The target is an LSM domain-containing protein from Bacillales.

Target sequence (residues cited without a chain label): MAELLSSYIGRQIEVYLPNQFLEGTLLSVGDNSFLLAVRNGSYVDPAETLTIFYENVEAVRVLSLATA

Starting antibody Fv (heavy chain HC and light chain LC, each numbered sequentially): VH: EVQLVESGGGLVQPGGSLRLSCAASGFTFSDYWMNWVRQAPGKGLEWVGQIRSKANGYTTHYAESVKGRFTISRDDSKNSLYLQMNSLKTEDTAVYYCARSGESGKYLDYWGQGTTVTVSS VL: DIVMTQTPLSLSVTPGQPASISCKSSQSEIIINFKYYLNWVLQKPGQSPQRLIYEASNRFSGVPDRFSGSGSGTDFTLKISRVEAEDVGVYYCMQSLRPYTFGQGTKLEIK

This is the structural model for those sequences.
């Protein structure tokens, strides 16, 4: 997963986790995890930075750049 | 051998209520996520909702079309899944199937025979 | 919601001939690992649905090897190498990311 995600750094992504759904900006990609800037849910701006471990990731959707 | 048997279908007027049951056997029921899927006459399959296992906190998830009107529950001691349907509409007319999720919800592997719900004046 | 679109919606096949059914997600956006949540389900006439394929290409136990699934990204295909009379029914693709959604179904008939 890390290799595939590396080409999408800076993109808006949706992250499917077993008990959670997150949307945010892919900030960086590490060996075991990636950083996500999250703007969703019960929190108000500014965005939160979360560490997401690959072992917990079901799927990742990469959102279109040109979507208004 | 895994078996799922639905019951409780019938004729009900719009605005009415009905409770469906699914009796499970042949597996450790408490370990599995369970789903309701419906099929309107002559139409395709539509997922209605899911209740997760004890290990996942019995969380429930619903299709938008039924949210707030339908409630899924389970009784692991009776190996039973339930669907409480309230404020029924004519578009809820369907055969209702219970279905077992496999491998953390990746697929539906076993289905019951279905029970028919008809919502009509 | 992820919308799944099947083509064709109806298929009439001479026994012994191949059949192919397409299932596509409604957008061209990339979903990493999506294929692991892509399933095929068969509903034979007068019966409840039954499992066929999981993770895009894996047959469930008891499914004949004339059934094969393939695909990645947004495009998936179910193939039957040699259609038999028992294969008649409606084939649904299903995705199991949240919420679960089914394709419209493809009715397979014997010509």
């Amino acid at each position: 997963m890390a290799e595939l995600l590396s080409s999408y750094i800076g993109r808006q992504i949706e992250v499917y986790l077993p008990n959670q759904f997150l949307e945010g900006t892919l900030l960086s990609v590490g060996d075991n995890s990636f950083l996500l800037a999250v703007r969703n849910g019960s929190y108000v701006d500014p965005a939160e930075t979360l560490t997401i471990f690959y072992e917990n990731v079901e799927a990742v959707r990469v959102l279109s750049l040109a979507t208004a | 051998e895994v078996q799922l048997v639905e019951s409780g279908g019938g004729l009900v007027q719009p605005g009415g209520s009905l409770r469906l049951s699914c009796a499970a056997s042949g597996f450790t029921f408490s370990d599995y996520w369970m789903n309701w899927v419906r099929q309107a006459p002559g139409k395709g399959l539509e997922w209605v909702g899911q209740i997760r296992s004890k290990a996942n906190g019995y969380t429930t998830h619903y299709a938008e079309s039924v949210k707030g009107r339908f409630t899924i529950s389970r009784d692991d001691s009776k190996n039973s899944l339930y669907l409480q349907m309230n404020s029924l509409k004519t578009e809820d007319t369907a055969v209702y199937y219970c279905a077992r999720s496999g491998e953390s919800g990746k697929y539906l592997d076993y289905w019951g025979q279905g029970t028919t719900v008809t919502v009509s004046s | 919601d992820i919308v799944m679109t099947q083509t064709p919606l109806s298929l009439s096949v001479t026994p012994g001939q191949p059949a192919s059914i397409s299932c596509k997600s409604s957008q061209s956006e990339i979903i990493i690992n999506f294929k692991y949540y892509l399933n095929w389900v068969l509903q034979k006439p007068g019966q409840s649905p039954q499992r066929l394929i999981y993770e895009a290409s894996n047959r469930f136990s008891g499914v004949p090897d004339r059934f094969s699934g393939s695909g990645s990204g947004t495009d998936f295909t179910l193939k039957i190498s040699r259609v038999e009379a028992e294969d008649v029914g409606v084939y649904y693709c299903m995705q199991s990311l949240r919420p679960y959604t089914f394709g419209q179904g493809t009715k397979l008939e014997i010509k």

All structures and outcomes here come from computational prediction, not from experiment.

## Round 1

HC R52H/LC I30F weakens predicted binding. HC Arg52 hydrogen-bonds to the target's Asn19 and Pro18 backbone, while LC Ile30 lies against Tyr8 and pairs its backbone with Val62. The variant cannot be placed reliably, and either edit could be responsible.

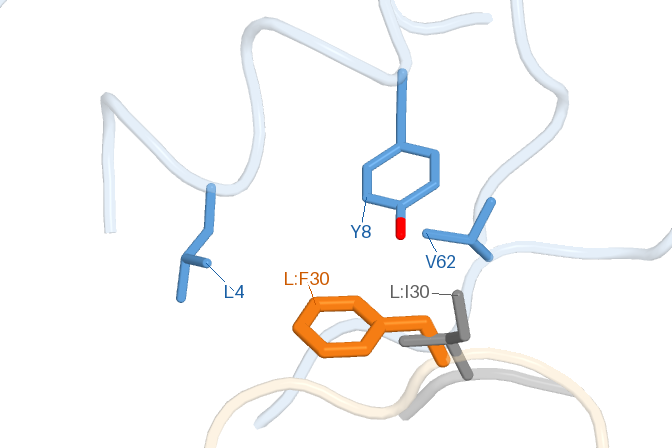
LC I30F near Leu4, Tyr8 and Val62, with the old side chain gray, the new one orange and target residues blue. Throughout, dashed lines are the polar contacts of just the one model drawn; the text follows the consensus of the predictions, so the two can differ.

## Round 2

With HC R52D and LC E29T/I31D/Y37R, predicted binding is weaker. The edits remove the LC Glu29 salt bridge to Arg61 and replace side chains contacting Asn19, Arg61 and Glu58. No dependable complex emerges to show which change matters.

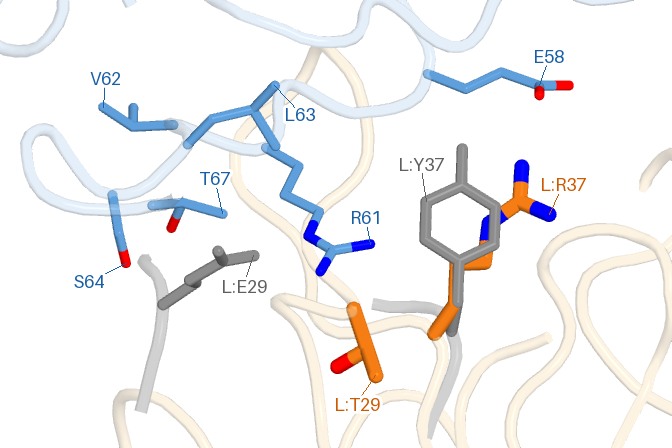
LC E29T/Y37R overlaid on the earlier pose, near Glu58, Arg61 and Ser64.

## Round 3

LC I32Y alone gives weaker predicted binding. The isoleucine, in CDR-L1, nestles among Leu4, Leu5 and Val60 and shares a backbone hydrogen bond with Val60. Tyrosine may be too bulky or polar for this hydrophobic patch, although its placement is uncertain.

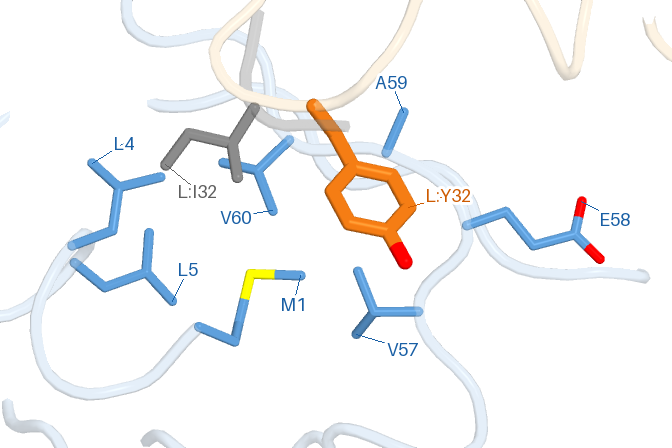
LC I32Y near Met1, Leu4, Leu5 and Val60.

## Round 4

After LC L97K/R98P in CDR-L3, predicted binding is weaker. LC Leu97 rests on Tyr16 and Ala59, and LC Arg98 forms a salt bridge with Glu58 and hydrogen bonds to the Leu17 and Pro18 backbones. Proline cannot reproduce those polar contacts, a plausible cost, but the lysine may also contribute and the new geometry is unresolved.

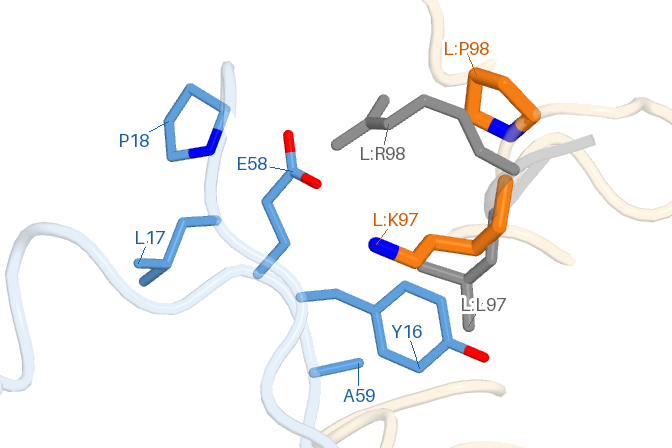
LC L97K/R98P overlaid on the earlier pose, near Tyr16, Pro18 and Glu58.

## Round 5

LC Q27Y weakens predicted binding. The glutamine, in CDR-L1, only grazes Arg61, and the variant has no trustworthy bound structure, so the contacts do not explain the loss.

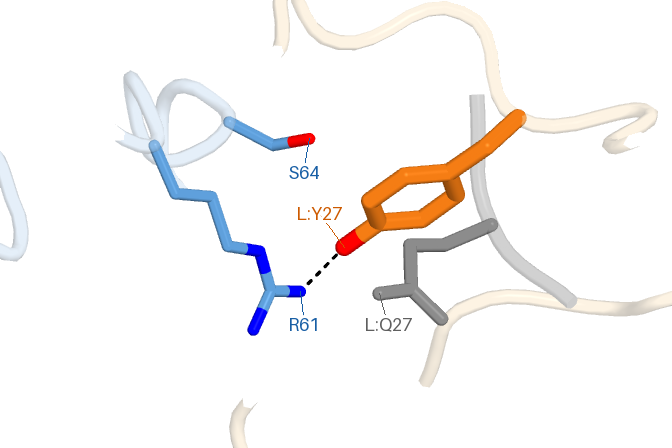
LC Q27Y near Arg61 and Ser64.

## Round 6

Combining LC Q27Y/E29D/N33W/L97D leads to weaker predicted binding. The edits shorten the acid paired with Arg61, enlarge the residue bonded to the Glu58 backbone, and introduce a charge where leucine meets Tyr16. The new contacts are unknown, and LC Q27Y is already unfavorable alone.

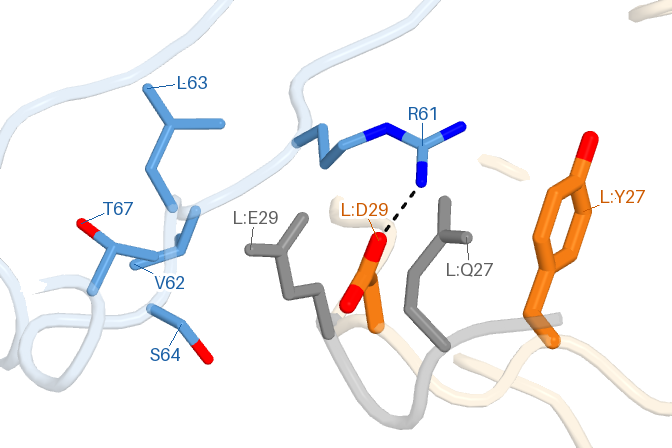
LC Q27Y/E29D near Arg61, Leu63 and Ser64.

## Round 7

LC E29P is predicted to bind more weakly. Besides pairing with Arg61, the glutamate touches Leu63 and hydrogen-bonds to Ser64. Proline lacks the carboxylate and restricts the backbone; either could matter, but the model cannot settle on an arrangement.

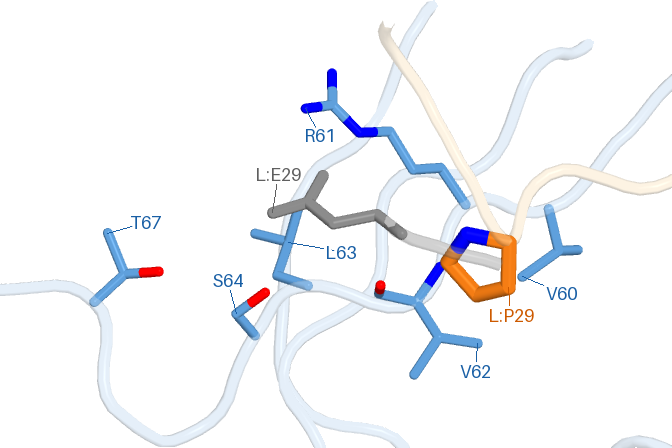
LC E29P overlaid on the earlier pose, near Arg61, Leu63 and Ser64.

## Round 8

HC N56D with LC I30V/I32T/N33V yields weaker predicted binding. HC Asn56 only brushes Asn19, whereas the LC positions engage Tyr8, the Leu4 patch and the Glu58 backbone. A smaller, polar threonine may suit that patch poorly, but no edit is isolated and the complex is poorly defined.

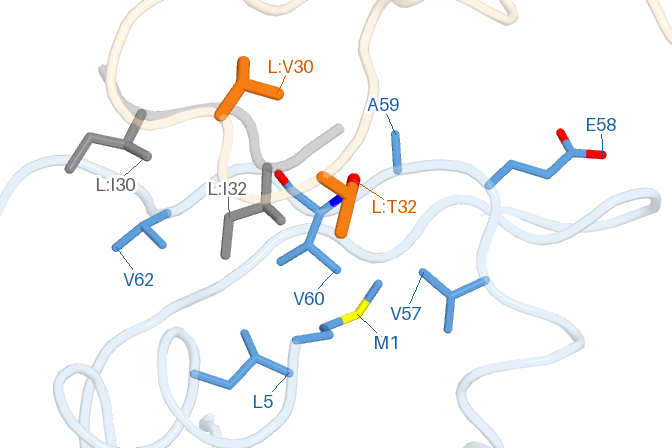
LC I30V/I32T near Leu5, Val60 and Val62.

## Round 9

For LC I30Y/I31D, predicted binding is weaker. The isoleucines lie against Tyr8 and Arg61, respectively. Although aspartate could in principle pair with arginine, no reliable structure supports this. Added bulk at LC 30 or lost nonpolar contact at LC 31 may be the cost.

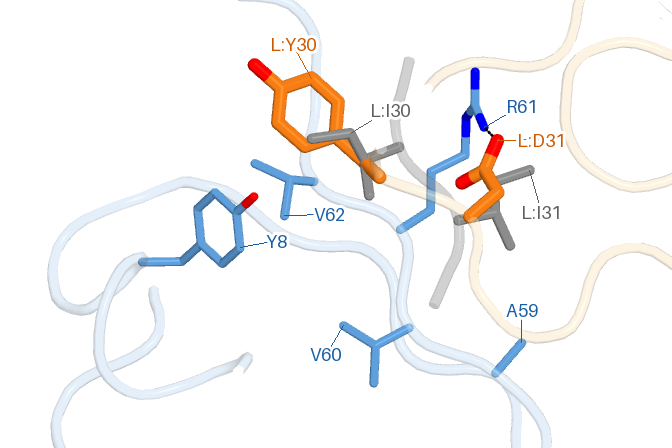
LC I30Y/I31D near Tyr8, Arg61 and Val62.

## Round 10

HC G105N/LC Y37M strengthens predicted binding, and both edits are carried forward. Where glycine has no steady contact, HC Asn105 in CDR-H3 hydrogen-bonds to Asn19 and the Pro18 backbone. LC Met37 trades the tyrosine's contact with Glu58 for Tyr16 and Ala59, plausible partners for a flexible nonpolar chain. Elsewhere, LC Ile32 gains Met1 and LC Leu97 loses Ala59. Either edit, or both, may account for the gain.

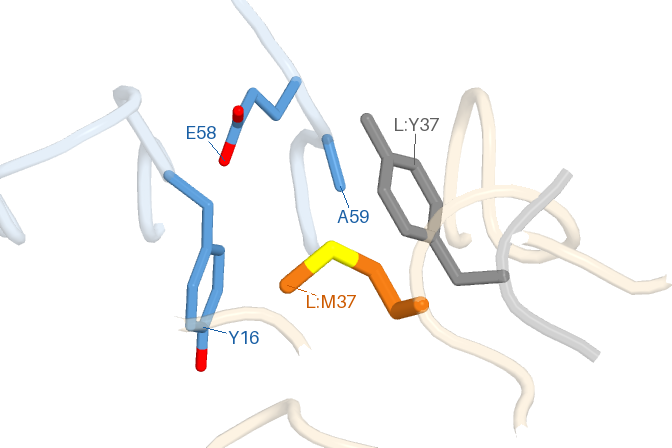
LC Y37M near Tyr16, Glu58 and Ala59.

## Round 11

With HC R52Y/N56W/S104A and LC L97D, predicted binding is far weaker than for the best design so far. In that design, HC Asn56 bonds to the Asn19 backbone and LC Leu97 contacts Tyr16 and Arg61, while HC Arg52 and HC Ser104 only skim the target. Losing the hydrogen bond or the leucine's packing could contribute, though the variant cannot be positioned with confidence.

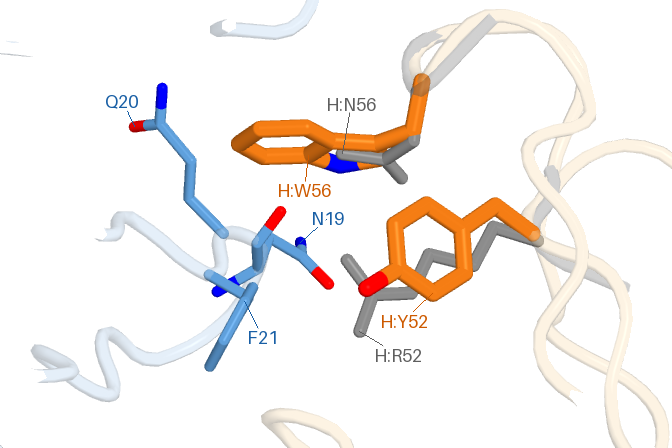
HC R52Y/N56W overlaid on the earlier pose, near Asn19, Gln20 and Phe21.

## Round 12

With HC E103Y/Y107G and LC I30P/I31V, predicted binding is stronger, and all four edits are kept. HC Tyr103 reaches Asn19, where glutamate has no stable contact; HC 107 makes none before or after. LC Pro30 preserves the contacts with Tyr8 and Val62, including the backbone hydrogen bond, and LC Val31 still meets Arg61.

HC Trp33 now also touches Gln20, HC Arg52 lies against Phe21, and HC Ser104 pairs its backbone with Pro18. This suggests a closer HC fit around the target loop, without crediting any one edit.

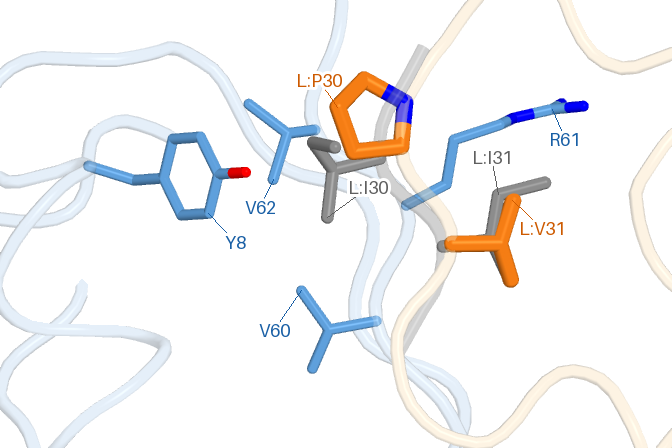
LC I30P/I31V near Tyr8, Arg61 and Val62.

## Round 13

LC S96T leaves predicted binding about the same and is not kept. Both side chains make only glancing contact with Tyr16, so the extra methyl group appears to add little. The backbone bond from HC Ser104 to Pro18 disappears without evident cost.

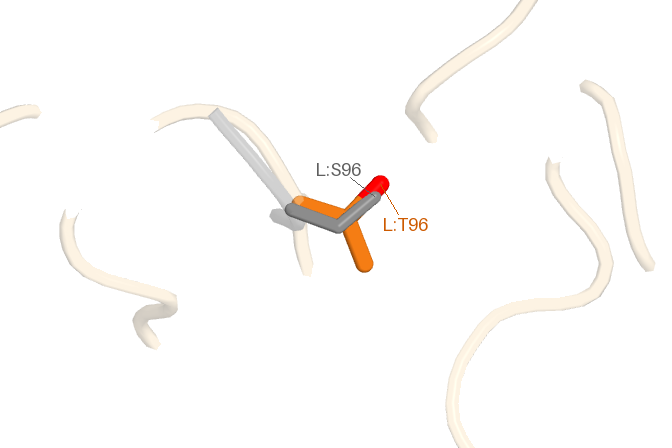
LC S96T, with no target residue close enough to draw.

## Round 14

HC D31P/W33V with LC I32T/L97A makes predicted binding far weaker. HC Asp31 scarcely reaches Asn19, but the other edits shrink side chains covering Gln20, the Leu4 patch, and Tyr16 with Arg61. Lost packing is a reasonable inference, although no credible complex confirms it.

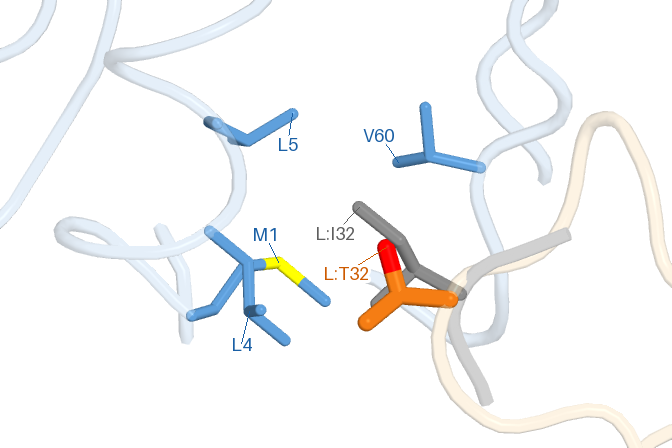
LC I32T overlaid on the earlier pose, near Met1, Leu4, Leu5 and Val60.

## Round 15

HC S104E/LC R98K is predicted to bind far more weakly. HC Ser104 sits against Pro18. LC Arg98 by now forms salt bridges with Glu14 and Glu23, lies on Phe21, and bonds through its backbone to Tyr16 and Arg61. Lysine keeps the charge but lacks the flat guanidinium group, and glutamate may crowd Pro18. With the variant's placement uncertain, both remain possible causes.

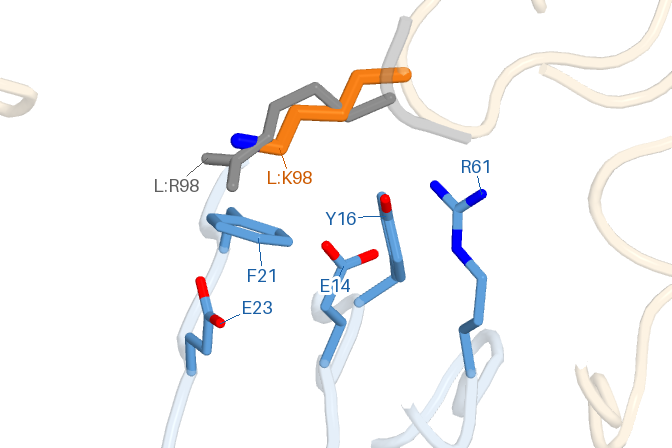
LC R98K near Glu14, Phe21 and Glu23.

## Round 16

After HC N105Y, predicted binding is essentially unchanged, so asparagine stays. Tyrosine retains a hydrogen bond to the Leu17 backbone, adds one to the Gln20 backbone, and contacts Tyr16, Leu17, Pro18 and Glu58. LC Met37 also gains Glu58. However, HC Trp33 loses Gln20 and HC Arg52 loses Phe21, which may offset these additions.

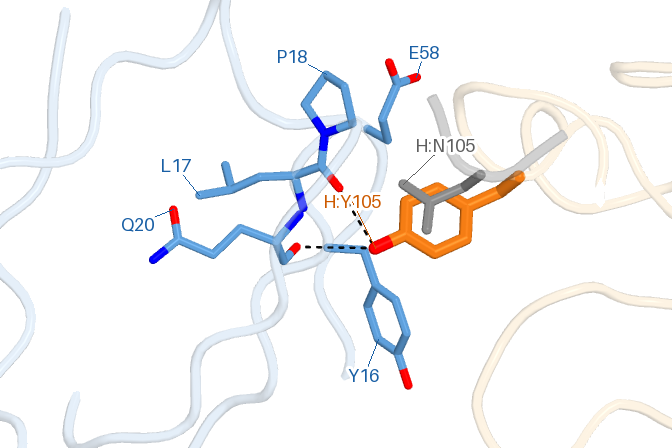
HC N105Y near Tyr16, Leu17, Pro18, Gln20 and Glu58.

## Round 17

HC N56T in CDR-H2 results in weaker predicted binding. Asparagine hydrogen-bonds to the Asn19 backbone, whereas threonine hardly touches that residue, probably because its polar group has less reach. The HC Ser104 bond to Pro18 and the LC Leu97 contact with Arg61 also go, as does a potentially repulsive approach of LC Glu55 to Glu58.

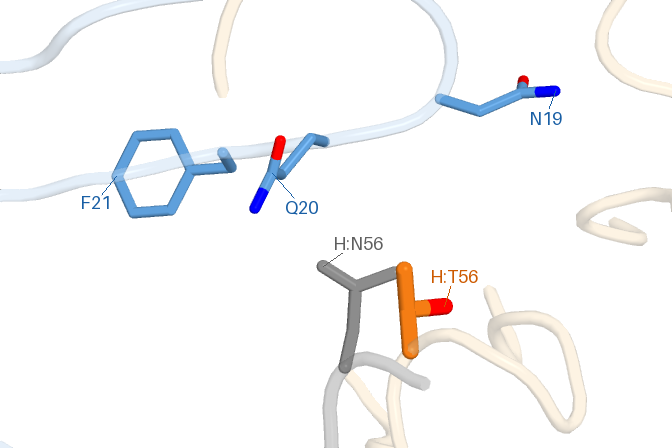
HC N56T near Asn19, Gln20 and Phe21.

## Round 18

LC Y36N in CDR-L1 results in stronger predicted binding and is retained. Tyrosine only grazes Glu58, while the compact asparagine hydrogen-bonds to its backbone. That bond may outweigh the loss of the LC Asn33 contact with Ala59 and the LC Arg98 salt bridge with Glu14.

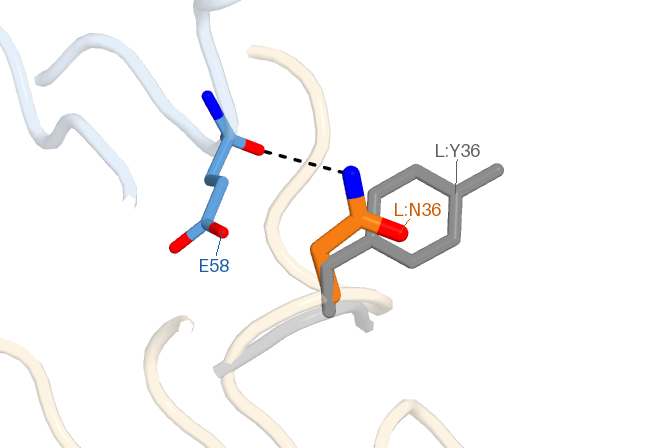
LC Y36N near Glu58.

## Final design and target preferences

The best design overall comes from round 18 and carries HC E103Y/G105N/Y107G and LC I30P/I31V/Y36N/Y37M. Its predicted binding is far stronger than that of the starting design, with moderate confidence in the modelled interface.

Final sequence: VH: EVQLVESGGGLVQPGGSLRLSCAASGFTFSDYWMNWVRQAPGKGLEWVGQIRSKANGYTTHYAESVKGRFTISRDDSKNSLYLQMNSLKTEDTAVYYCARSGYSNKGLDYWGQGTTVTVSS VL: DIVMTQTPLSLSVTPGQPASISCKSSQSEPVINFKNMLNWVLQKPGQSPQRLIYEASNRFSGVPDRFSGSGSGTDFTLKISRVEAEDVGVYYCMQSLRPYTFGQGTKLEIK

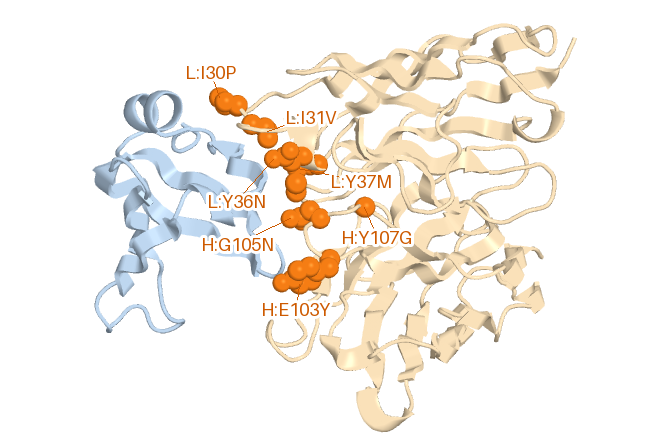
The final complex, with the target pale blue, the binder pale orange and side chains differing from the start as orange spheres.

The predictions favor a CDR-L1 that pairs its backbone with the target's Val60 and Val62 and presents aliphatic side chains: LC Pro30 against Tyr8, LC Val31 against Arg61, and LC Ile32 among Met1, Leu4, Leu5 and Val60. Nonpolar LC Met37 and LC Leu97 cover Tyr16, LC Glu29 bonds to Ser64, and LC Arg98 lies on Phe21.

They also favor small amides that reach the target's backbone: HC Asn56 at Asn19 and LC Asn36 at Glu58, each supported by a single edit. HC 105 accepts asparagine or tyrosine. Along Pro18 to Phe21, HC Trp33, HC Arg52, HC Tyr103 and the small HC Ser104 supply packing, though none is tested alone.

The clearest substitutions to avoid are tyrosine at LC 27 or 32, proline at LC 29 and threonine at HC 56. With less certainty, because the edits come in groups, the predictions also disfavor aromatics at LC 30, aspartate at LC 31, threonine at LC 32, and replacing HC Arg52, LC Leu97 or LC Arg98.